Nanobody design against a bacterial GIY-YIG domain-containing protein

The nanobody covers a surface of this bacterial GIY-YIG domain-containing protein where beta strands, a helix and loops from both ends of the chain come together, mixing aromatic side chains with charged and polar ones. Nothing here is measured: all structures and binding effects are computational predictions.

Target sequence: MSYWVYIITNRPHGTLYVGVTGELERRIWQHKTGALEGFSKRYALKRLVHFEQFREVTSAIDREKRIKGWLRQKKIDLITRTNPLWRDLSEGWYGDKAGP

Starting nanobody: QVQLVESGGGSAQPGGSLRLSCAVSGSISDSNSRGWFRQAPGKQRELVARIFSSGGLKNYADSVKGRFTISRDNGWNTVYLQSNSLKPEDSAVYYCNVREFIRGSPSYELYWGQGTQVTVSS

Modelled complex:
Amino acid sequence: MSYWVYIITNRPHGTLYVGVTGELERRIWQHKTGALEGFSKRYALKRLVHFEQFREVTSAIDREKRIKGWLRQKKIDLITRTNPLWRDLSEGWYGDKAGP
Amino acid sequence: QVQLVESGGGSAQPGGSLRLSCAVSGSISDSNSRGWFRQAPGKQRELVARIFSSGGLKNYADSVKGRFTISRDNGWNTVYLQSNSLKPEDSAVYYCNVREFIRGSPSYELYWGQGTQVTVSS
Repeated sequence: MSYWVYIITNRPHGTLYVGVTGELERRIWQHKTGALEGFSKRYALKRLVHFEQFREVTSAIDREKRIKGWLRQKKIDLITRTNPLWRDLSEGWYGDKAGP
Repeated sequence: QVQLVESGGGSAQPGGSLRLSCAVSGSISDSNSRGWFRQAPGKQRELVARIFSSGGLKNYADSVKGRFTISRDNGWNTVYLQSNSLKPEDSAVYYCNVREFIRGSPSYELYWGQGTQVTVSS
């Protein structure tokens, strides 16, 4: 069983949401289709800009809590270090056309 | 090593049905979905259907909606594509696909089977 901590946004350097899930592909689909109520839907956060995989749920939860507690710039630095162009890492996962 | 073996292809008359199977073997602990793609001669490989591990979420290409159904067994060892009301334009090599995430990296690998031919006579 695997777990993921992930970060989604609406645009490069935009509004950030940090989440944790056991089903990354399904969770990102739910974000993209607006199926989840709350903050991420309100700000249309649909671009996957970072994710980290864990074998143990406690490790994933601890990582999520740590990232959520960071100042915004530290979250931006994490994303930029591994994804400097802030590309949507889920592009093509669902057979979607490339966005505008 | 992950291996994917498609089966169930063959010839059909227009309006007929075929059930494709994809047997997945090897260690796939880091995947949340299975997909079916197809490629006709001279065309790009295209998504036909995808099923996510929860089983409640399925995605289909518009050209097959209402005619094709993706499903899986409880152990995720086999993924099926029930292909009904077949048309000549459904003729293609059908491939199953697995996305396996890589630990320690925001990345993944794609695994493909060798494919199974579906031919619908005109």

Numbering runs sequentially along each chain, without an antibody scheme. Each round makes replacements in the template, the best nanobody so far, and is judged against it. Replaced residues always belong to the nanobody, as do its binding loops, CDR1 to CDR3.

Round 1. Asn32 to Ile (CDR1), Arg50 to Val (CDR2) and Arg99 to Phe (CDR3) come together. Asn32 packs near target Trp4 and hydrogen-bonds to the backbone at Leu24 and Glu25. Arg50 bonds to the backbone of target Trp93, and Arg99 forms a salt bridge with target Glu25. The set is predicted to be harmful. No reliable pose emerges, plausibly because hydrophobic side chains cannot supply those polar links.

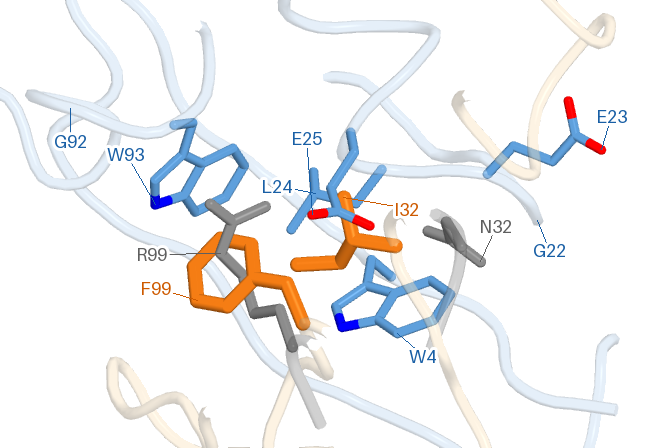
Asn32 to Ile and Arg99 to Phe, overlaid on the template's pose near target Glu25 and Trp93, with old side chains gray, new ones orange and target residues blue. Dashes in these pictures mark polar contacts in a single prediction; the description keeps to bonds found in a majority of the models.

Round 2. The replacements are Leu57 to Val (CDR2), Arg103 to Ile and Ser105 to Val (both CDR3). Leu57 rests on target Arg26 and Trp29, Arg103 lies against target Gln53 and Arg55, and Ser105 grazes target Phe51. The predicted effect is positive, and this becomes the template. Val57 keeps the Trp29 contact, and Val105 remains peripheral. Ile103 preserves the packing and a backbone hydrogen bond to target Gln53 without placing a positive charge beside Arg55. Relieved repulsion is a likely contributor, though it is not tested alone.

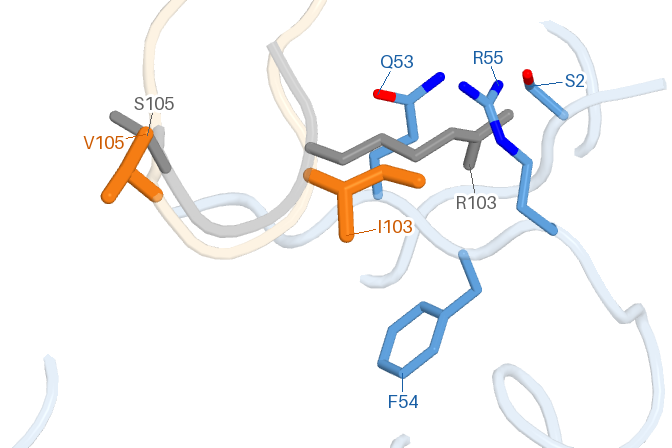
Arg103 to Ile and Ser105 to Val, with target Gln53, Phe54 and Arg55.

Round 3. Phe52 to Tyr and Ser54 to Glu in CDR2 accompany Leu110 to Met in CDR3. Phe52 packs against target Glu25 and Tyr94, Ser54 hydrogen-bonds to target Glu23 and Arg26, and Leu110 has no lasting contact. The predicted effect is strongly negative, and the pose becomes uncertain. An acid next to target Glu23 could be repelled, but the blame cannot be apportioned.

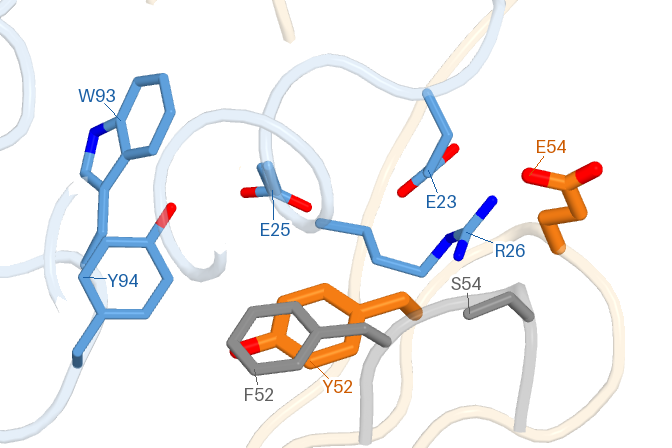
Phe52 to Tyr and Ser54 to Glu, with target Glu23, Glu25, Arg26 and Tyr94.

Round 4. Phe52 to Tyr is made alone, on the ring that meets target Glu25 and Tyr94. It is predicted to be harmful, again without a dependable pose. Tyrosine adds only a hydroxyl, so the site may lack room or a hydrogen-bond partner for it.

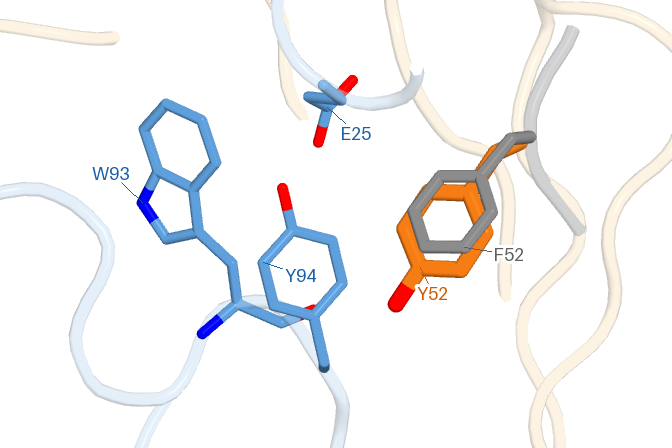
Phe52 to Tyr, overlaid on the template's pose beside target Glu25, Trp93 and Tyr94.

Round 5. Ser29 to Leu (CDR1) and Arg99 to Asn join Phe52 to Tyr. Ser29 brushes target Met1 and Ser2, Arg99 pairs with target Glu25 and lies on Trp93, and Phe52 contacts target Glu25 and Tyr94. The combination is predicted to be very harmful, leaving the binding mode unresolved. Losing the salt bridge may compound the cost of Tyr52.

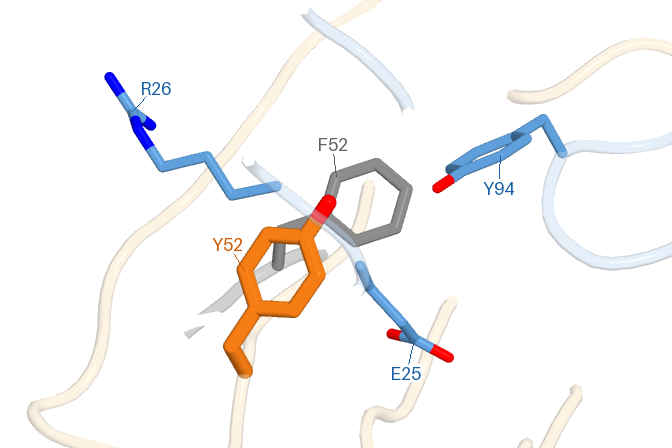
Phe52 to Tyr, with target Glu25, Arg26 and Tyr94.

Round 6. CDR3 receives Ile103 to Pro, Val105 to Pro and Tyr108 to Glu. Ile103 makes the backbone bond to target Gln53, Val105 skims target Phe51, and Tyr108 packs on and hydrogen-bonds to target Trp93. The predicted effect is sharply negative, with no trustworthy pose. Prolines restrict the loop and lack a backbone NH, while glutamate removes an aromatic partner for Trp93; either could matter.

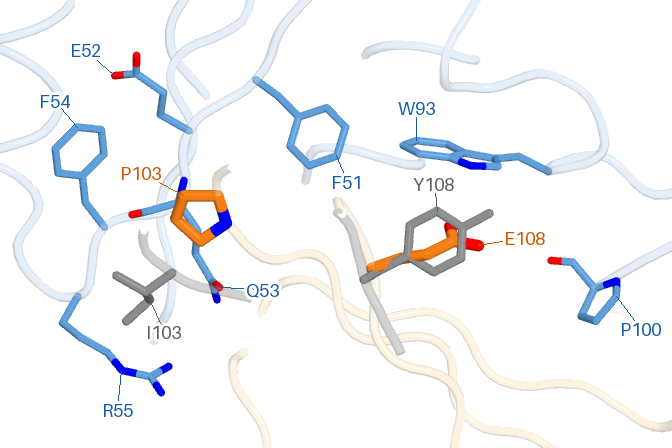
Ile103 to Pro and Tyr108 to Glu, overlaid on the template's pose near target Gln53, Arg55 and Trp93.

Round 7. The replacements are Ser53 to Arg (CDR2), Val57 to Leu and Ile103 to Phe. Ser53 hydrogen-bonds to target Glu23, Val57 touches target Trp29, and Ile103 lies on target Gln53 and Arg55. Together they are predicted to be helpful and are carried forward. Leu57 reaches target Arg26, Trp29 and Gln30, while Arg53 hardly meets Glu23. Phe103 gives up the backbone bond but extends its packing to target Phe54. Nanobody Asp30 gains a bond to target Gln53, Ser54 loses its bond to target Arg26, and Pro106 leaves target Thr82. Broader packing may explain the gain, though no single replacement can claim it.

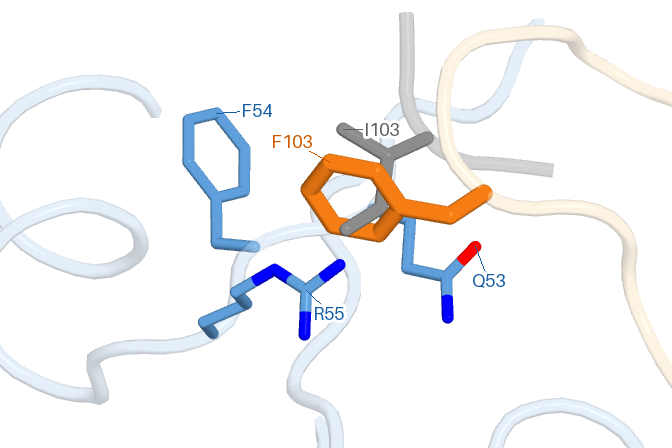
Ile103 to Phe, with target Gln53, Phe54 and Arg55.

Round 8. Asn32 to Thr alters a residue that now packs only against target Glu23. It is predicted to be harmless but brings no gain, so the template stays. Thr32 just reaches target Glu25, and nanobody Asp30 loses its bonds to target Ser2 and Gln53. Neighboring Ser31 picks up target Trp4 and the Gly22 backbone, which may compensate.

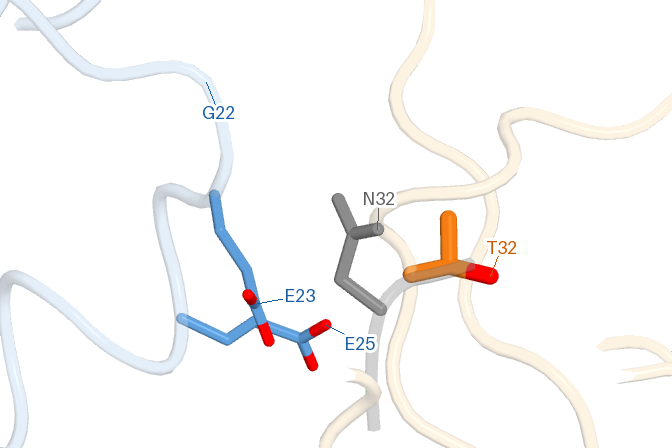
Asn32 to Thr, with target Gly22, Glu23 and Glu25.

Round 9. Val105 to Ala shortens a side chain in light contact with target Phe51. The predicted effect is neutral, and Val105 is kept. Alanine touches just as lightly, suggesting that this side chain contributes little. The Asp30 bonds again vanish without evident cost.

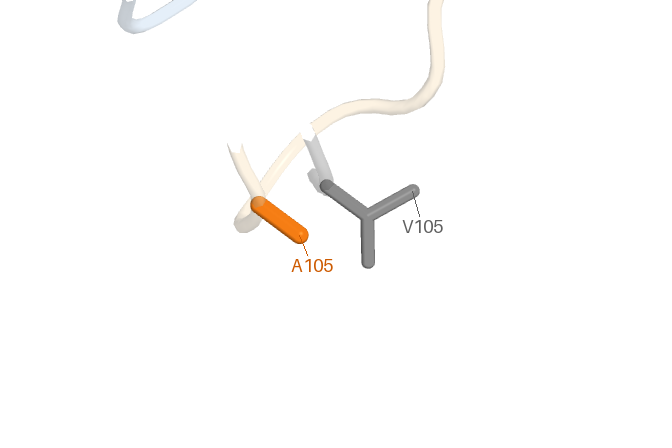
Val105 to Ala, with no target residue close enough to draw.

Round 10. Phe101 to Arg changes the CDR3 residue nestled among target Trp4, Leu24, Glu25, Phe51 and Trp93. This is predicted to be very harmful, and no credible pose remains. Although Glu25 offers an opposite charge, the surroundings are mostly hydrophobic and probably need a nonpolar ring.

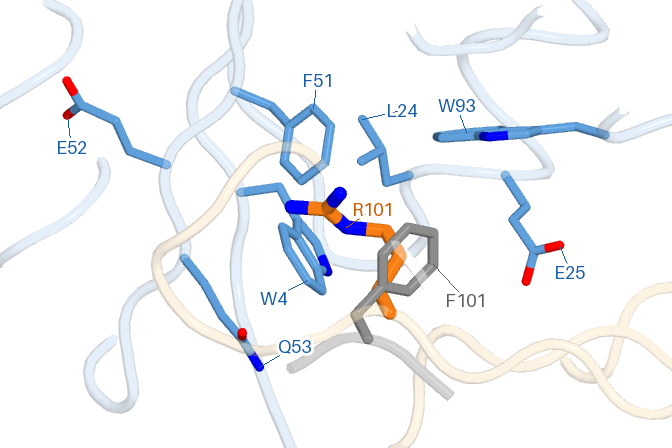
Phe101 to Arg, overlaid on the template's pose among target Trp4, Leu24, Glu25, Phe51 and Trp93.

Round 11. Ser33 to Asn (CDR1), Ser54 to His and Arg99 to Glu are combined. Ser33 hydrogen-bonds to target Glu25, Ser54 bonds to target Glu23, and Arg99 links target Glu25 with the Trp93 backbone. The predicted effect is strongly negative, with the nanobody's placement in doubt. Glu99 would turn attraction to Glu25 into repulsion, and the larger residues may crowd the serines' sites.

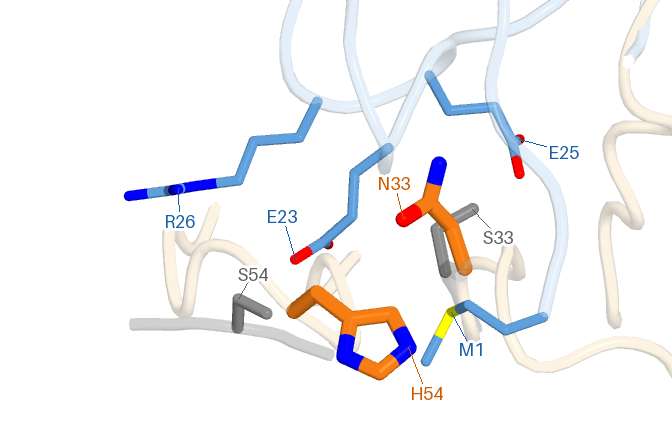
Ser54 to His and Ser33 to Asn, overlaid on the template's pose near target Glu23, Glu25 and Arg26.

Round 12. The replacements are Leu57 to Pro, Phe101 to Tyr and Pro106 to Ile (CDR3). Leu57 lies along the target helix at Arg26, Trp29 and Gln30, Phe101 fills the hydrophobic site by target Trp4, and Pro106 rests on target Phe51. They are predicted to be highly harmful and yield no convincing pose. A buried hydroxyl or a distorted loop could be responsible.

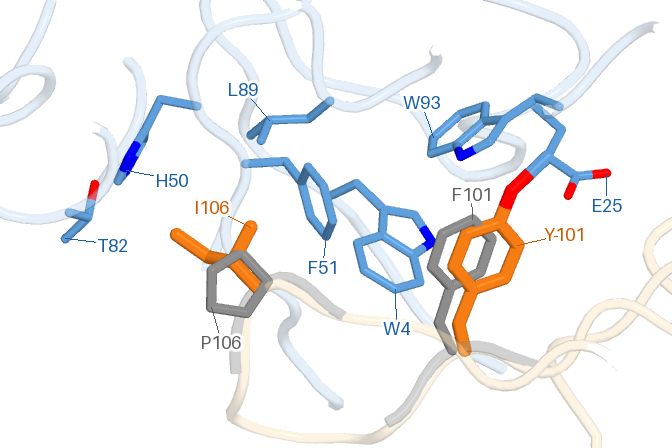
Phe101 to Tyr and Pro106 to Ile, with target Trp4, Phe51, Thr82 and Trp93.

Round 13. Ser54 to Asn replaces a residue that bonds to target Glu23 through both backbone and side chain. The predicted effect is negative. Asn54 keeps the backbone bond, but its side chain merely packs against Glu23. Nearby, Asn32 loses that target residue and the Asp30 bonds drop out, while Arg53 gains a backbone bond to it and Pro106 regains target Thr82. Serine's short hydroxyl probably fits the carboxylate better than an amide does.

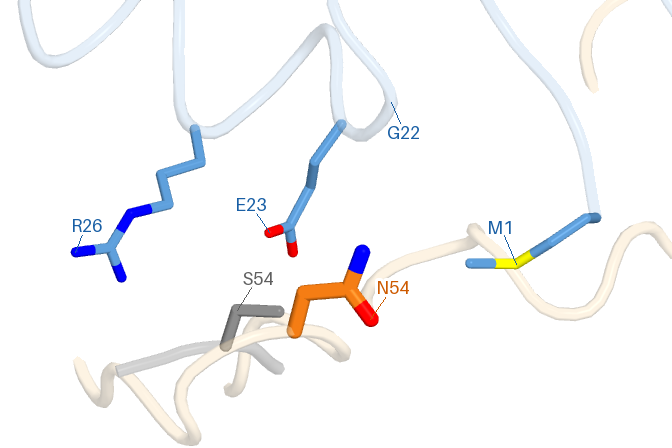
Ser54 to Asn, with target Gly22, Glu23 and Arg26.

Round 14. CDR3 takes Arg99 to Pro, Val105 to Ile and Tyr108 to Glu. Arg99 pairs with target Glu25, both Arg99 and Tyr108 pack on and bond to target Trp93, and Val105 grazes target Phe51. The set is predicted to be very harmful, with no well-defined pose. Removing the salt bridge along with much of the cover on Trp93 is the likely cause.

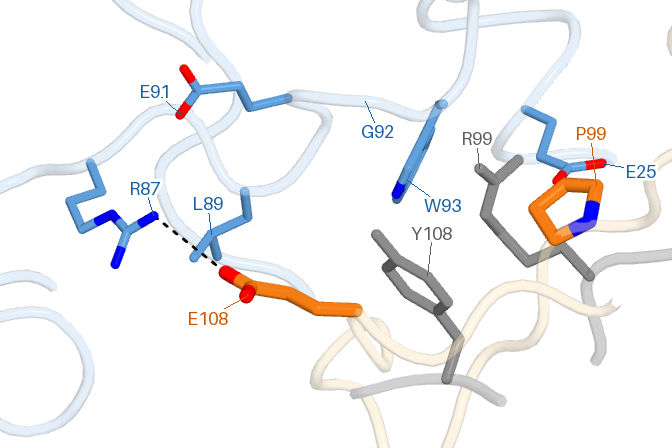
Arg99 to Pro and Tyr108 to Glu, with target Glu25, Gly92 and Trp93.

Round 15. Phe103 to Trp enlarges the ring lying on target Gln53, Phe54 and Arg55. It is predicted to be harmless, with no advantage, and Phe103 stays. Tryptophan covers the same residues, while the Asp30 bonds disappear. This patch seems to accept a larger ring without rewarding it.

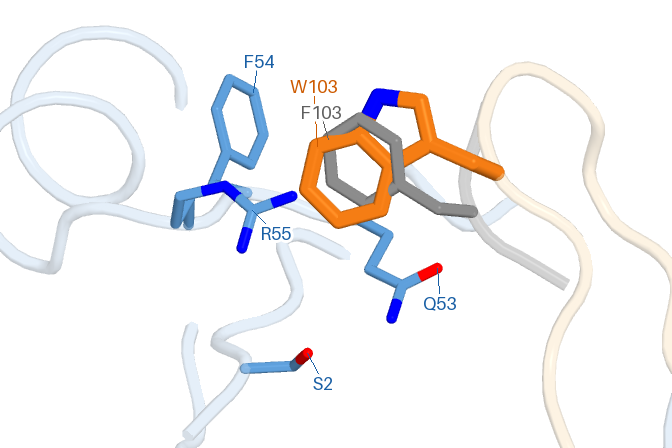
Phe103 to Trp, with target Ser2, Gln53, Phe54 and Arg55.

Round 16. Pro106 to Tyr changes a residue whose only partner is target Phe51. The replacement is predicted to be helpful and enters the template. Tyr106 packs against target Phe51, Thr82 and Leu89 and hydrogen-bonds to His50 and Thr82. Nanobody Gly104 gains a backbone bond to target Gln53, and Asp30 one to the target's Ser2 backbone. Phe101 loses target Leu24 and Phe51, and Arg99 packs less on target Glu25. Reaching a patch with both nonpolar surface and polar partners apparently outweighs those losses.

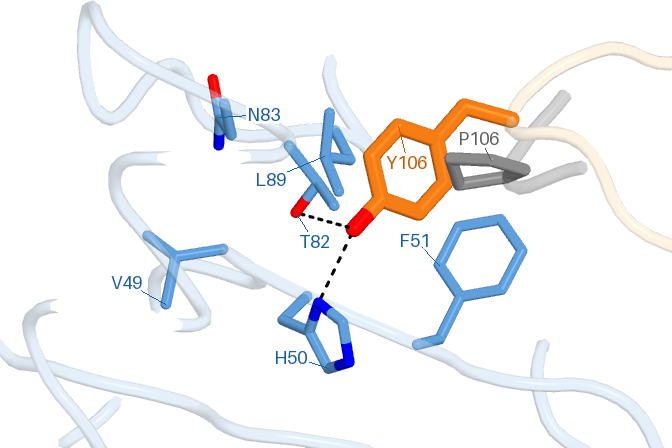
Pro106 to Tyr, with target His50, Phe51, Thr82 and Leu89.

Round 17. Phe103 to His, Gly104 to Thr and Tyr108 to Asp all fall in CDR3. Phe103 covers target Gln53, Phe54 and Arg55, Gly104 bonds to target Gln53, and Tyr108 rests on target Trp93. The predicted effect is strongly negative, and the pose is unreliable. Lost aromatic packing or a backbone strained by threonine could each contribute.

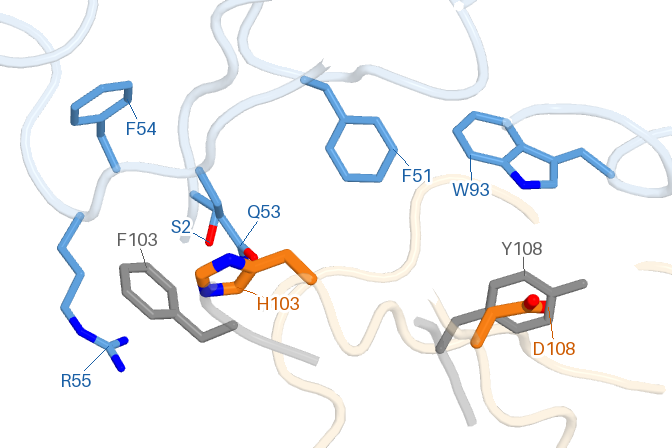
Phe103 to His and Tyr108 to Asp, overlaid on the template's pose near target Gln53, Arg55 and Trp93.

Round 18. Ser54 to Gln lengthens the side chain that hydrogen-bonds to target Glu23. It is predicted to be very harmful. Gln54 only packs against Glu23, and its backbone bonds to target Arg26 instead. As with asparagine, a longer side chain seems unable to reproduce serine's geometry.

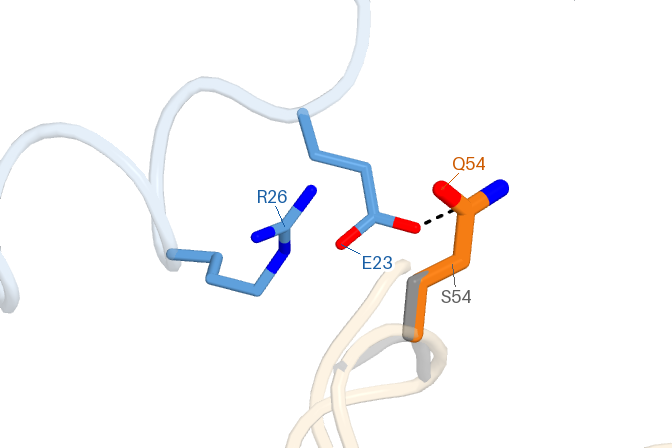
Ser54 to Gln, with target Glu23 and Arg26.

The best design is the template from round 16, carrying Ser53 to Arg, Arg103 to Phe, Ser105 to Val and Pro106 to Tyr, with Leu57 restored. It is predicted to be a large improvement on the start, although its modelled interface is only moderately certain.

Best nanobody: QVQLVESGGGSAQPGGSLRLSCAVSGSISDSNSRGWFRQAPGKQRELVARIFRSGGLKNYADSVKGRFTISRDNGWNTVYLQSNSLKPEDSAVYYCNVREFIFGVYSYELYWGQGTQVTVSS

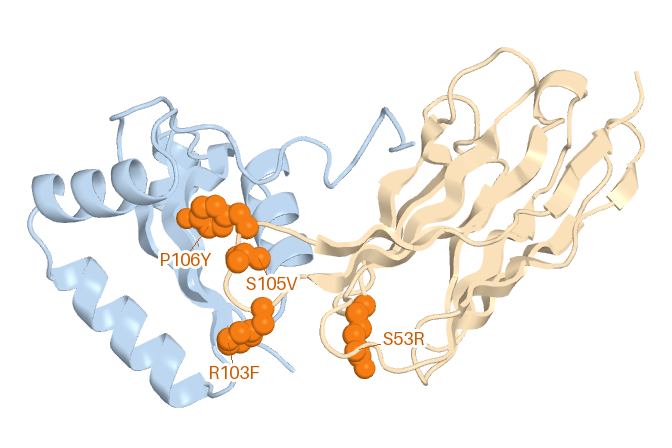
The whole complex, with the target pale blue, the nanobody pale orange and side chains that differ from the start as orange spheres.

The predictions favor aromatic packing around a few well-placed polar links. On the nanobody, they favor Phe101 against target Trp4 and Trp93, Phe52 against target Glu25 and Tyr94, and Tyr106 reaching target His50, Thr82 and Leu89. Position 103 suits Phe or Trp beside target Arg55, and position 54 suits a small hydroxyl directed at target Glu23. Arg99 and Ser33 at target Glu25, and Tyr108 on target Trp93, also look worth keeping, though they are replaced only in combinations. Positions 32 and 105 tolerate the small replacements tried alone.

The clearest things to avoid are arginine at 101, an added hydroxyl at 52 and longer side chains at 54. With less certainty, the predictions also disfavor acids at 99 or 108 and new prolines in the contacting loops.